# Designing a minibinder against a Thermocrinis PepSY domain

The target was a PepSY domain-containing protein from Thermocrinis, and the sequence used may represent just one of its domains. The binder was an 85-residue minibinder.

Target sequence: MMSWMLGMLIVGYALASDTCTGVISAEDAIRYARQYVGEVKSVHLSKNRHGECYYRVRGTEGSAVVDARDGKLLRFYRKR

Starting binder: MEDLVAKLRGKGLTYSDLWDEFADYFMENGYEDMLREHAPEIAAIRAAYAGRPEEAARRIQDYLQRVFDREFEELARRLGVPPDQ

A model of the two together, with the target as the first chain:
């Protein structure tokens, strides 16, 4: 019974070493960024060189970075 | 920036598409360097508006937007991509 869970955990840990866990949904990130970027064209979950996860949200009026764990708007730039 | 110029040369991107590519590159590769390079000016704005933190934040955002715009305009110029009509 428990051997399946241990095997899954081991594989999960190996895969998670380069992924982001504990993050808000992309839908939430889009909602938080919408007033800054206009109509959203894409969203990407990324990790910086410090291991901090963020969403890059590309929109018609600009782009934004949203902290992937708490949804804080970290920065944005508007198209001119 | 040299690697972005090389990557995007000859792709026929519009000004708006180029802006999107630059923003992705900048947010991934250039942001921390920009903050380090501009730290003295950011600190000066904070000092000048010490009693008005919301205004300081707006001024810093405006300053960094101008830095971003200048770097993007340079990229567009180097690639020969004119502003949208």
């Amino acid at each position: 019974m428990m051997s399946w869970m241990l095997g899954m955990l081991i594989v999960g840990y190996a895969l998670a070493s380069d992924t982001c866990t504990g993050v808000i949904s992309a839908e939430d990130a889009i909602r938080y960024a919408r007033q800054y970027v206009g109509e959203v064209k894409s969203v990407h979950l990324s990790k910086n060189r410090h291991g901090e996860c963020y969403y890059r949200v590309r929109g018609t009026e600009g782009s934004a970075v949203v902290d992937a764990r708490d949804g804080k708007l970290l920065r944005f730039y508007r198209k001119r | 920036m040299e690697d972005l110029v090389a990557k995007l040369r000859g792709k026929g991107l519009t000004y708006s598409d180029l802006w999107d590519e630059f923003a992705d590159y900048f947010m991934e590769n250039g942001y921390e360097d920009m903050l380090r390079e501009h730290a003295p000016e950011i600190a000066a704005i904070r000092a000048a508006y010490a009693g008005r933190p919301e205004e300081a934040a707006r001024r810093i955002q405006d300053y960094l937007q101008r830095v971003f715009d200048r770097e993007f305009e340079e990229l567009a110029r180097r690639l020969g991509v004119p502003p949208d009509q």

The site lay on the target's strands and nearby loops. It was rich in basic side chains (Lys41, Arg49, Arg56, Arg58, Arg75, Lys79 and Arg80) and also included the aromatic Phe76 and Tyr77. The binder faced it with helix 2, which supplied the contacts from positions 16 to 32, and helix 3, which supplied those from 61 to 69.

All structures and outcomes here were computed, and none was confirmed by experiment. Each design was made from, and compared with, the baseline, meaning the best binder so far. Mutations always refer to the binder.

## F26D, F68M and D69Y

The binder's Phe26 and Phe68 both rested against target Tyr77, while Asp69 formed a salt bridge with target Arg80. Computed binding went down. Asp26 hydrogen-bonded to Tyr77, Met68 still touched it, and Tyr69 lay against Arg80 and bonded to the target backbone at Arg78. Giving up aromatic packing or the charge pair may have been costly, but the mutations could not be judged separately.

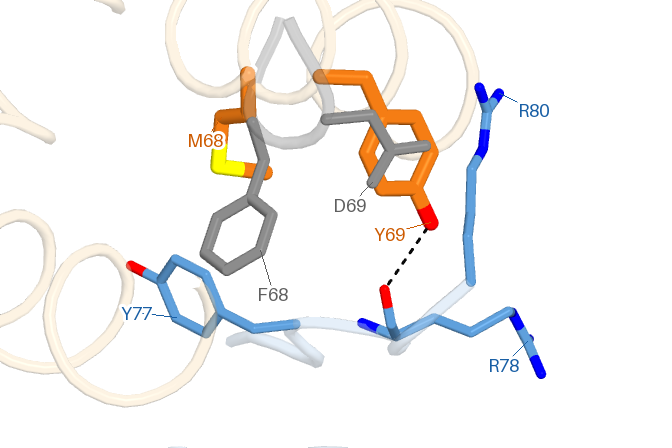
D69Y and F68M near target Tyr77, Arg78 and Arg80, with old side chains in gray, new ones in orange and target residues in blue. Only one of the repeated predictions is pictured each time, with dashes for its possible hydrogen bonds; the text follows the consensus of the predictions, so the two can differ.

## W19N

Binder Trp19 spread across the target's Gly62, Ser63, Tyr77, Arg78 and Lys79. Replacing it sent computed binding sharply down. Asn19 reached only Lys79 and Arg80, hydrogen-bonding to the latter's backbone. A small amide probably could not replace the broad surface that the indole ring had covered.

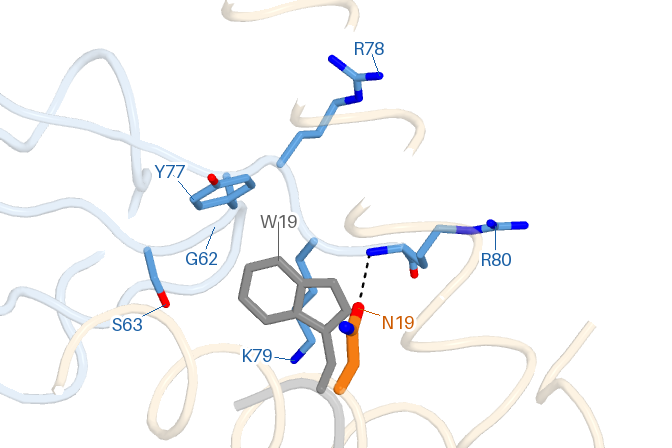
W19N beside target Gly62, Ser63 and Tyr77 through Arg80.

## M27D

Binder Met27 packed against target Ser63, Ala64, Val65 and Tyr77, and its backbone hydrogen-bonded to Arg75. With aspartate there, computed binding went up, and M27D entered the baseline. Asp27 formed salt bridges with the target's Arg56 and Arg75. A carboxylate between these arginines apparently outweighed the lost methionine packing and a lost hydrogen bond from binder Glu28 to target Tyr54.

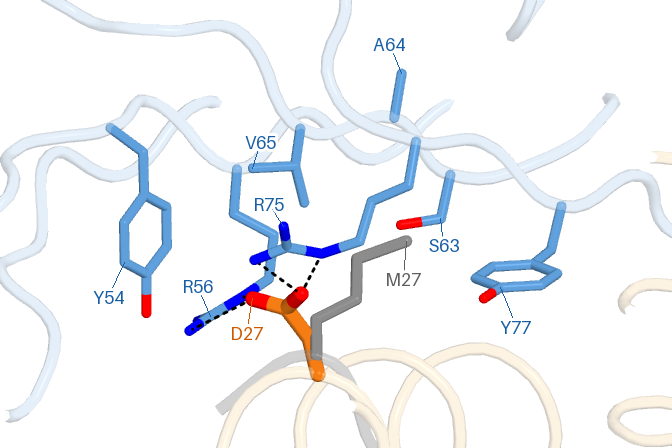
M27D among target Tyr54, Arg56, Ser63, Val65, Arg75 and Tyr77.

## Y31Q, M34R and F68W

Binder Tyr31 leaned on target Arg75, Met34 grazed Tyr77, and Phe68 packed against that same tyrosine. Computed binding dropped steeply. Gln31 hydrogen-bonded to Arg75 and Trp68 stayed on Tyr77, but Arg34 found no stable partner. The salt bridges from binder Glu21 to Arg58 and Asp27 to Arg75 disappeared. Adding positive charge near a basic surface may have contributed.

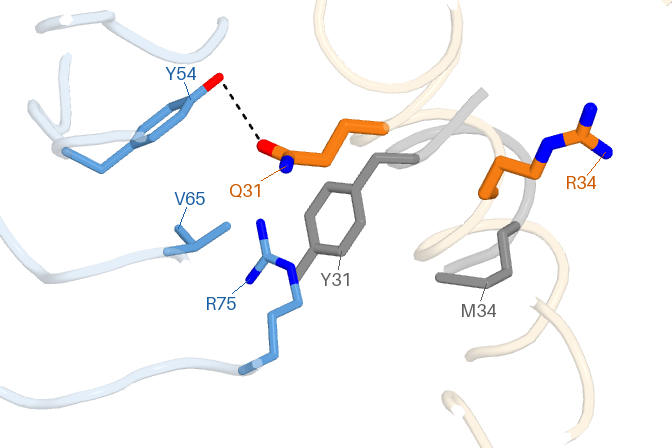
Y31Q and M34R near target Tyr54, Val65 and Arg75, with the old binder laid onto the new pose.

## Q65Y

Binder Gln65 touched target Tyr77 and Arg80 and hydrogen-bonded to the backbone of Arg78. The result was a large fall in computed binding. Tyr65 kept only the Tyr77 contact, and the binder's Gln61 lost its hold on target Phe76. The ring probably could not reproduce glutamine's bond to the strand and displaced its neighbor as well.

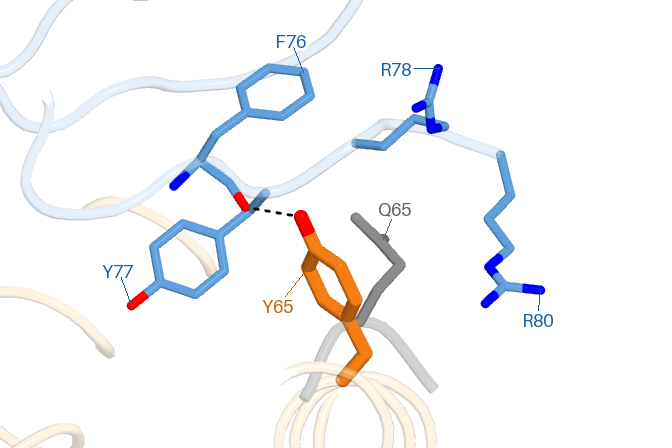
Q65Y beside target Phe76, Tyr77, Arg78 and Arg80.

## E21Y, D27N and E28Q

These binder acids all made salt bridges: Glu21 with target Arg58, Asp27 with Arg56 and Arg75, and Glu28 with Arg56. Without them, computed binding declined. Tyr21 had no steady contact, Asn27 hydrogen-bonded to target Ser63 and Arg75, and Gln28 merely lay against Arg56. Neutral groups seemed, taken together, a poorer match for the arginines.

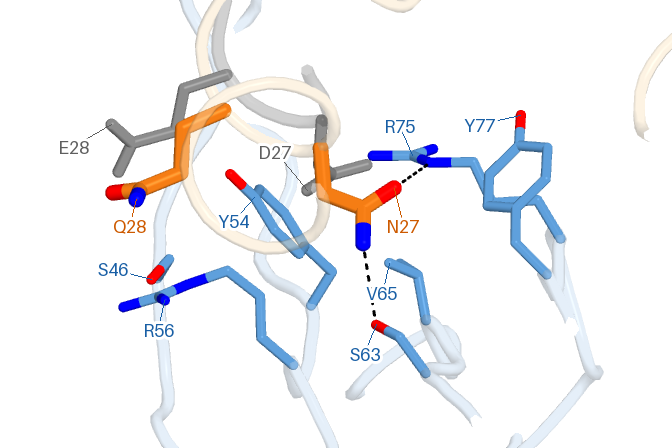
D27N and E28Q near target Tyr54, Arg56, Ser63, Val65 and Arg75.

## E32T

Binder Glu32 reached a target loop, pairing with Arg49 and hydrogen-bonding to His50. Threonine brought computed binding down. Thr32 held neither partner, most likely because it was short and uncharged.

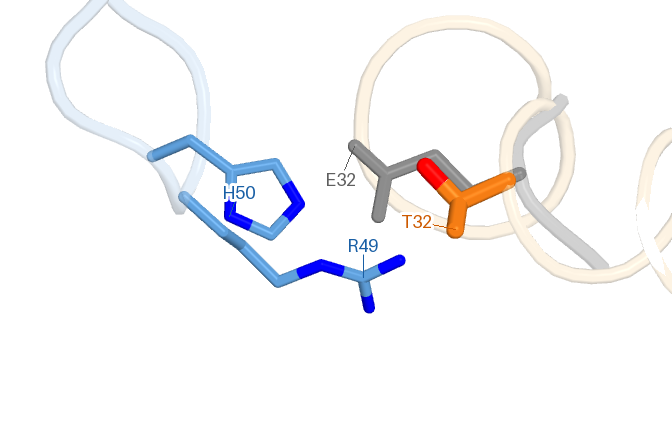
E32T beside target Arg49 and His50.

## M1L, D27P and M34Q

Binder Met1 had no lasting target contact, Asp27 bridged target Arg56 and Arg75, and Met34 brushed Tyr77. Computed binding went down a long way. Leu1 remained off the interface and Gln34 hydrogen-bonded to Tyr77, while Pro27 touched Arg75 and Tyr77 without any salt bridge. Proline was the likeliest cause, since it removed the charge and, lacking a backbone NH, tends to distort helices.

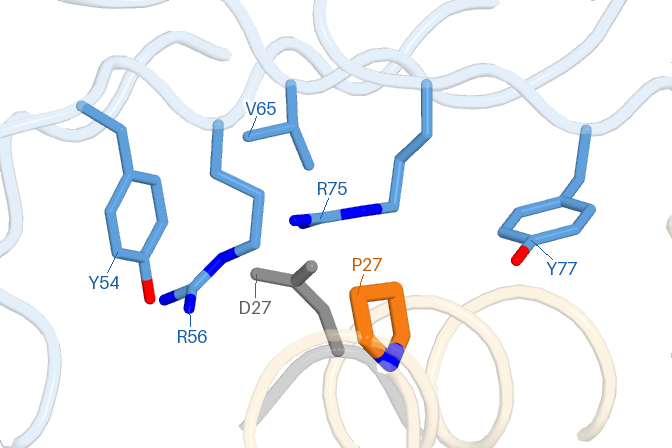
D27P among target Tyr54, Arg56, Val65, Arg75 and Tyr77.

## D20N

Binder Asp20 formed salt bridges with target Lys41 and Lys79 and packed against Arg58. Computed binding fell heavily. Asn20 still touched Arg58 and hydrogen-bonded to Lys79, but the salt bridges were gone, as was that of neighboring Glu21. Because asparagine has nearly the shape of aspartate, the comparison pointed to charge as the important property.

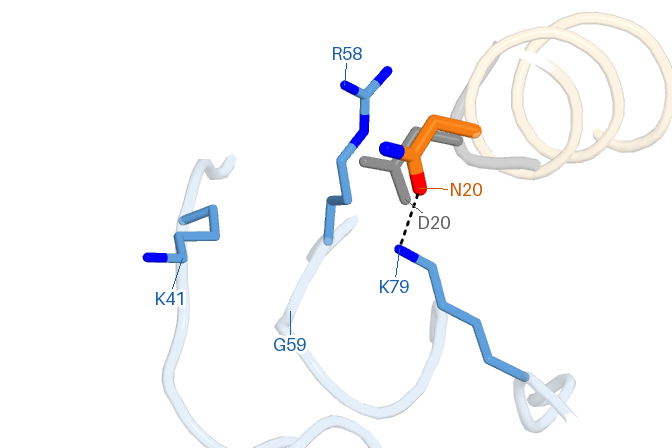
D20N near target Lys41, Arg58, Gly59 and Lys79.

## F26W, L64Y and D69Y

Binder Phe26 packed against target Tyr77, Leu64 skimmed it, and Asp69 paired with Arg80. This combination drove computed binding far down. Trp26 added a hydrogen bond to Tyr77, Tyr64 still hardly reached it, and Tyr69 bonded to Arg80's backbone in place of the salt bridge. Binder Glu21 and Asp27 lost their pairings with Arg58 and Arg56, suggesting that the added bulk shifted the fit.

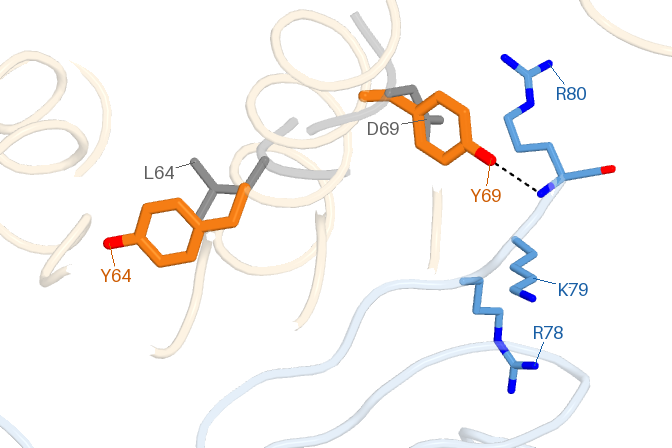
D69Y and L64Y with target Arg78, Lys79 and Arg80.

## D20Q, Q61W and Q65M

Binder Asp20 paired with target Lys41 and Lys79, while Gln61 and Gln65 hydrogen-bonded to the target backbone at Phe76 and Arg78. Computed binding plunged. The complex could not be modelled with confidence, so no new contacts could be trusted. Removing polar anchors from both helices at once was a plausible cause.

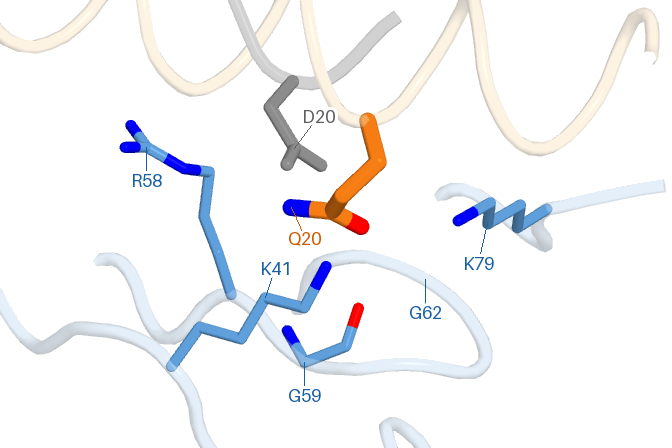
D20Q near target Lys41, Arg58, Gly59, Gly62 and Lys79.

## W19F, Y31E and D69A

Binder Trp19 covered the patch around target Gly62 and Tyr77, Tyr31 rested on Arg75, and Asp69 paired with Arg80. Here computed binding went down. Phe19 retained most of the tryptophan's contacts but missed Ser63, and Ala69 let go of the target. Glu31 gained a salt bridge to Arg75 while binder Asp27 lost its own, so the new acid may simply have competed for the same partner.

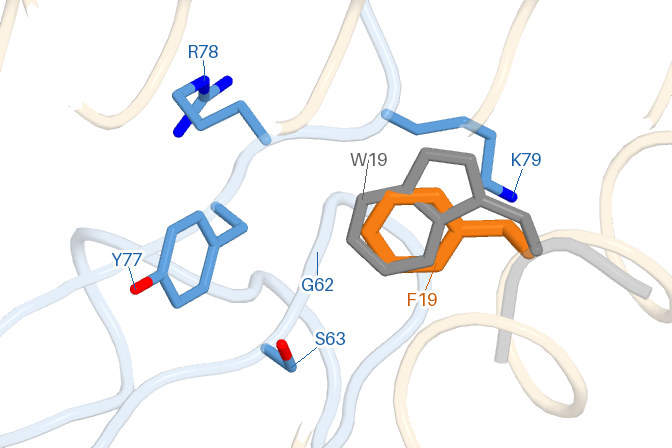
W19F against target Gly62, Ser63, Tyr77, Arg78 and Lys79.

## F26G

The only target partner of binder Phe26 was Tyr77. Removing the side chain lowered computed binding. Gly26 made no stable contact, and binder Asp27 lost its salt bridge to target Arg56. Both the missing ring and glycine's tendency to loosen a helix could have played a part.

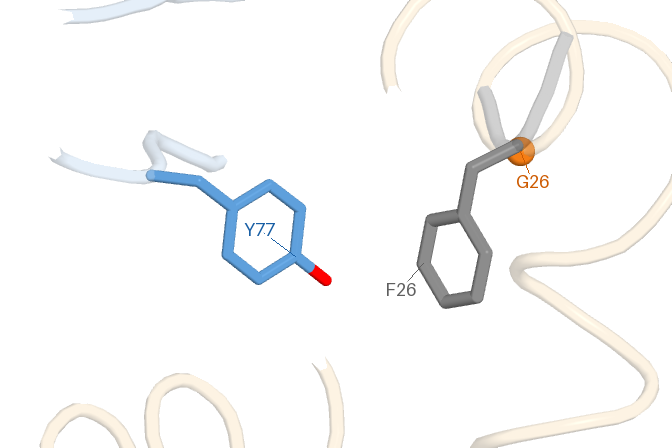
F26G beside target Tyr77.

## W19Q, F26M and Y31I

Binder Trp19 and Phe26 both touched target Tyr77, the tryptophan also covering its surroundings, and Tyr31 lay on Arg75. A decrease in computed binding followed. Gln19 reached only target Lys79 and Met26 had no steady partner, although Ile31 stayed on Arg75. Lost aromatic packing probably mattered, but the contacts did not explain why this design suffered less than W19N.

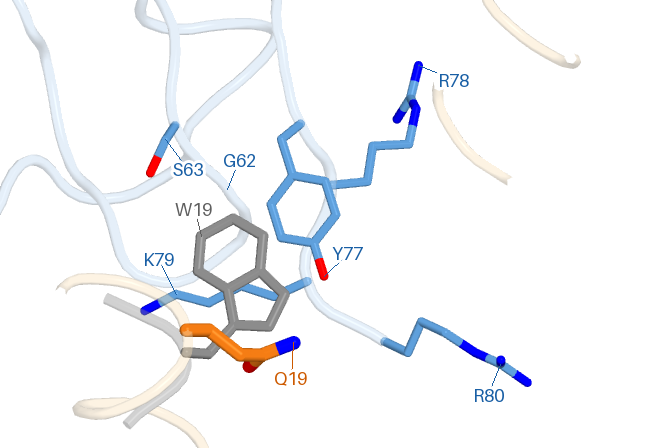
W19Q near target Gly62, Ser63 and Tyr77 through Arg80.

## S16A

Binder Ser16 hydrogen-bonded to target Lys79. With alanine in its place, computed binding went down. Ala16 scarcely reached the lysine, and binder Glu28 no longer packed against target Arg56. A small polar side chain may suit this position better than a bare methyl group.

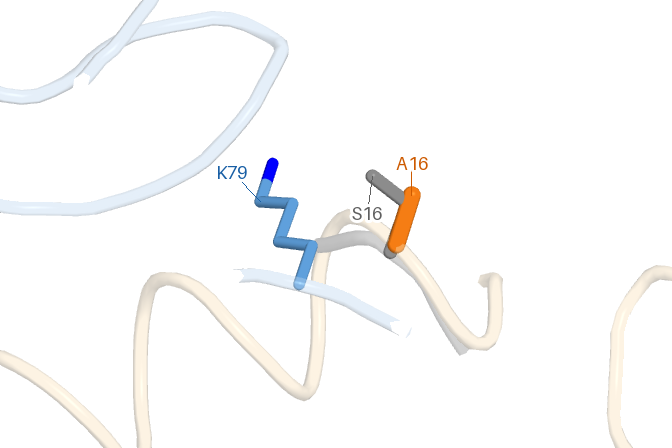
S16A beside target Lys79.

## Q65N

Binder Gln65, packed against target Tyr77 and Arg80, was bonded to the backbone of Arg78. Shortening it by one methylene cut computed binding severely. Asn65 only grazed target Phe76 and Tyr77 and made no backbone bond. Together with Q65Y, this suggested that the position needed both an amide and enough reach to place it.

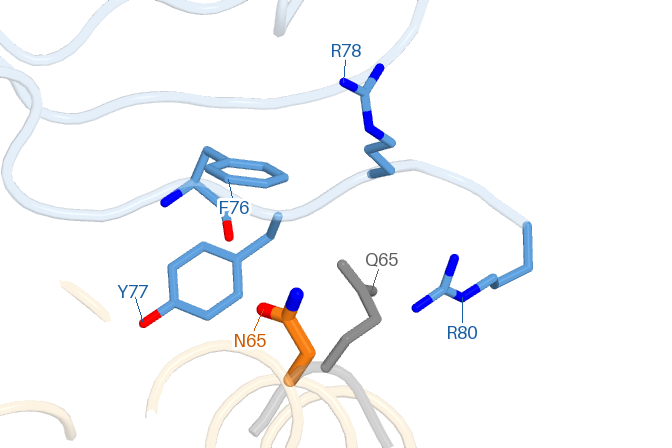
Q65N near target Phe76, Tyr77, Arg78 and Arg80.

## F68M

Binder Phe68 sat against target Tyr77. Computed binding was essentially unchanged, and the baseline kept phenylalanine. Met68 packed on the same tyrosine, so a flexible hydrophobic chain appeared sufficient. In hindsight, F26D or D69Y more likely caused the decline when they accompanied this mutation.

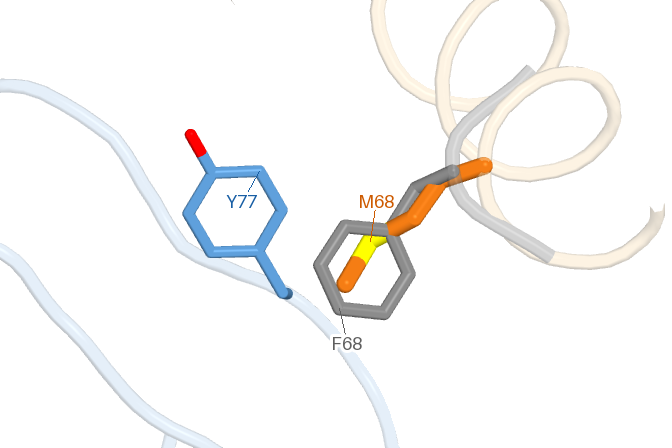
F68M against target Tyr77.

## S16T, E28I and M34F

Binder Ser16 hydrogen-bonded to target Lys79, Glu28 packed and paired with Arg56, and Met34 brushed Tyr77. Computed binding went up, and all three mutations joined the baseline. Thr16 made only a glancing contact with Lys79, Ile28 packed against Arg56 without a salt bridge, and Phe34 had no steady target contact.

Elsewhere, binder Asp27 gained packing and a hydrogen bond with Tyr77, and Leu64 met target Arg75. The binder may have settled into a better fit, though no single mutation could be credited. Serine's hydrogen bond was evidently dispensable in this setting, so it may not fully explain the S16A result.

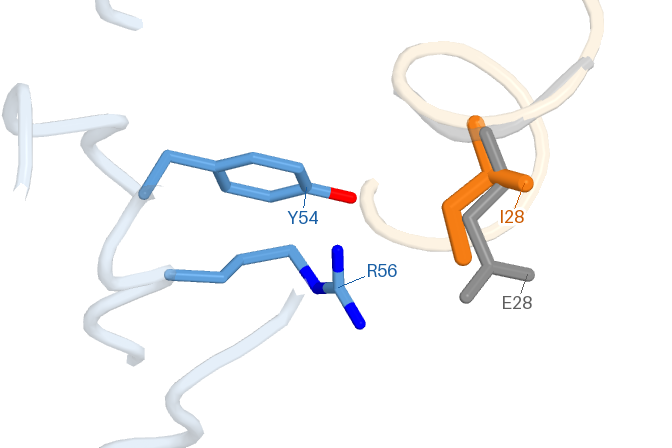
E28I beside target Tyr54 and Arg56.

## E21A, F26W and D69Y

Binder Glu21 paired with target Arg58, Phe26 packed against Tyr77, and Asp69 paired with Arg80. Computed binding went down markedly. Ala21 lost contact, Tyr69 only packed against Arg80, and Trp26 hydrogen-bonded to Tyr77 while binder Asp27 stopped doing so. The lost charge pairs were a likely burden, although none of these mutations was tested alone.

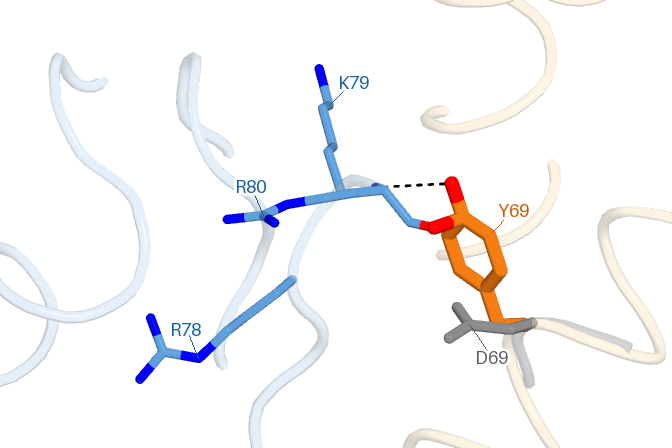
D69Y near target Arg78, Lys79 and Arg80.

## The resulting binder

The best design carried S16T, M27D, E28I and M34F. Its computed binding was higher than the starting binder's, and its interface was predicted with confidence.

Final binder: MEDLVAKLRGKGLTYTDLWDEFADYFDINGYEDFLREHAPEIAAIRAAYAGRPEEAARRIQDYLQRVFDREFEELARRLGVPPDQ

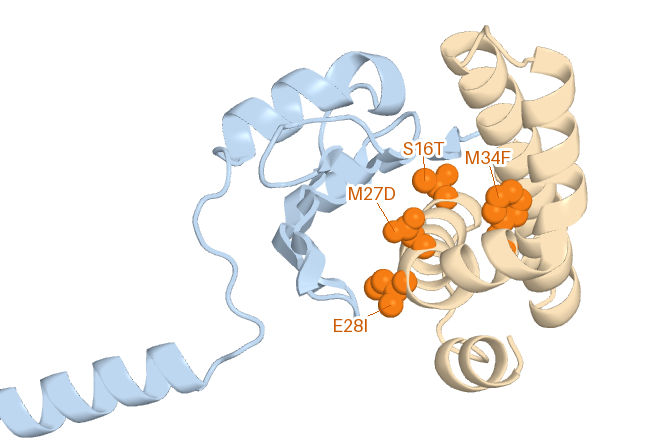
The whole final complex, with the target in pale blue, the binder in pale orange and side chains that differ from the start as orange spheres.

## What this target wants from a binder

The predictions favored well-placed acids facing the basic surface. Single mutations supported binder Asp20, between target Lys41 and Lys79, and Asp27, beside Arg75. Binder Glu21, Asp24 and Asp69 also held salt bridges in the final model, though their value was never isolated. Glu32 helped in an earlier baseline but was not among the final contacts. Not every acid was needed, since the best design had isoleucine at position 28.

Around target Tyr77, the models favored a broad aromatic at binder position 19 and phenylalanine at 26, while position 68 accepted phenylalanine or methionine. Glutamine at 65 had the length and chemistry to bond to the target backbone, and Gln61 made a similar bond nearby. Position 16 appeared to suit a small hydroxyl-bearing residue.

The predictions argued against neutralizing Asp20, replacing Trp19 with a small polar residue, shortening or enlarging Gln65, and putting glycine or proline in the middle of helix 2. Every design with tyrosine at 69 also fared poorly, always alongside other mutations. In general, new hydrogen bonds did not appear to compensate for losing a well-placed charge or a broad aromatic contact.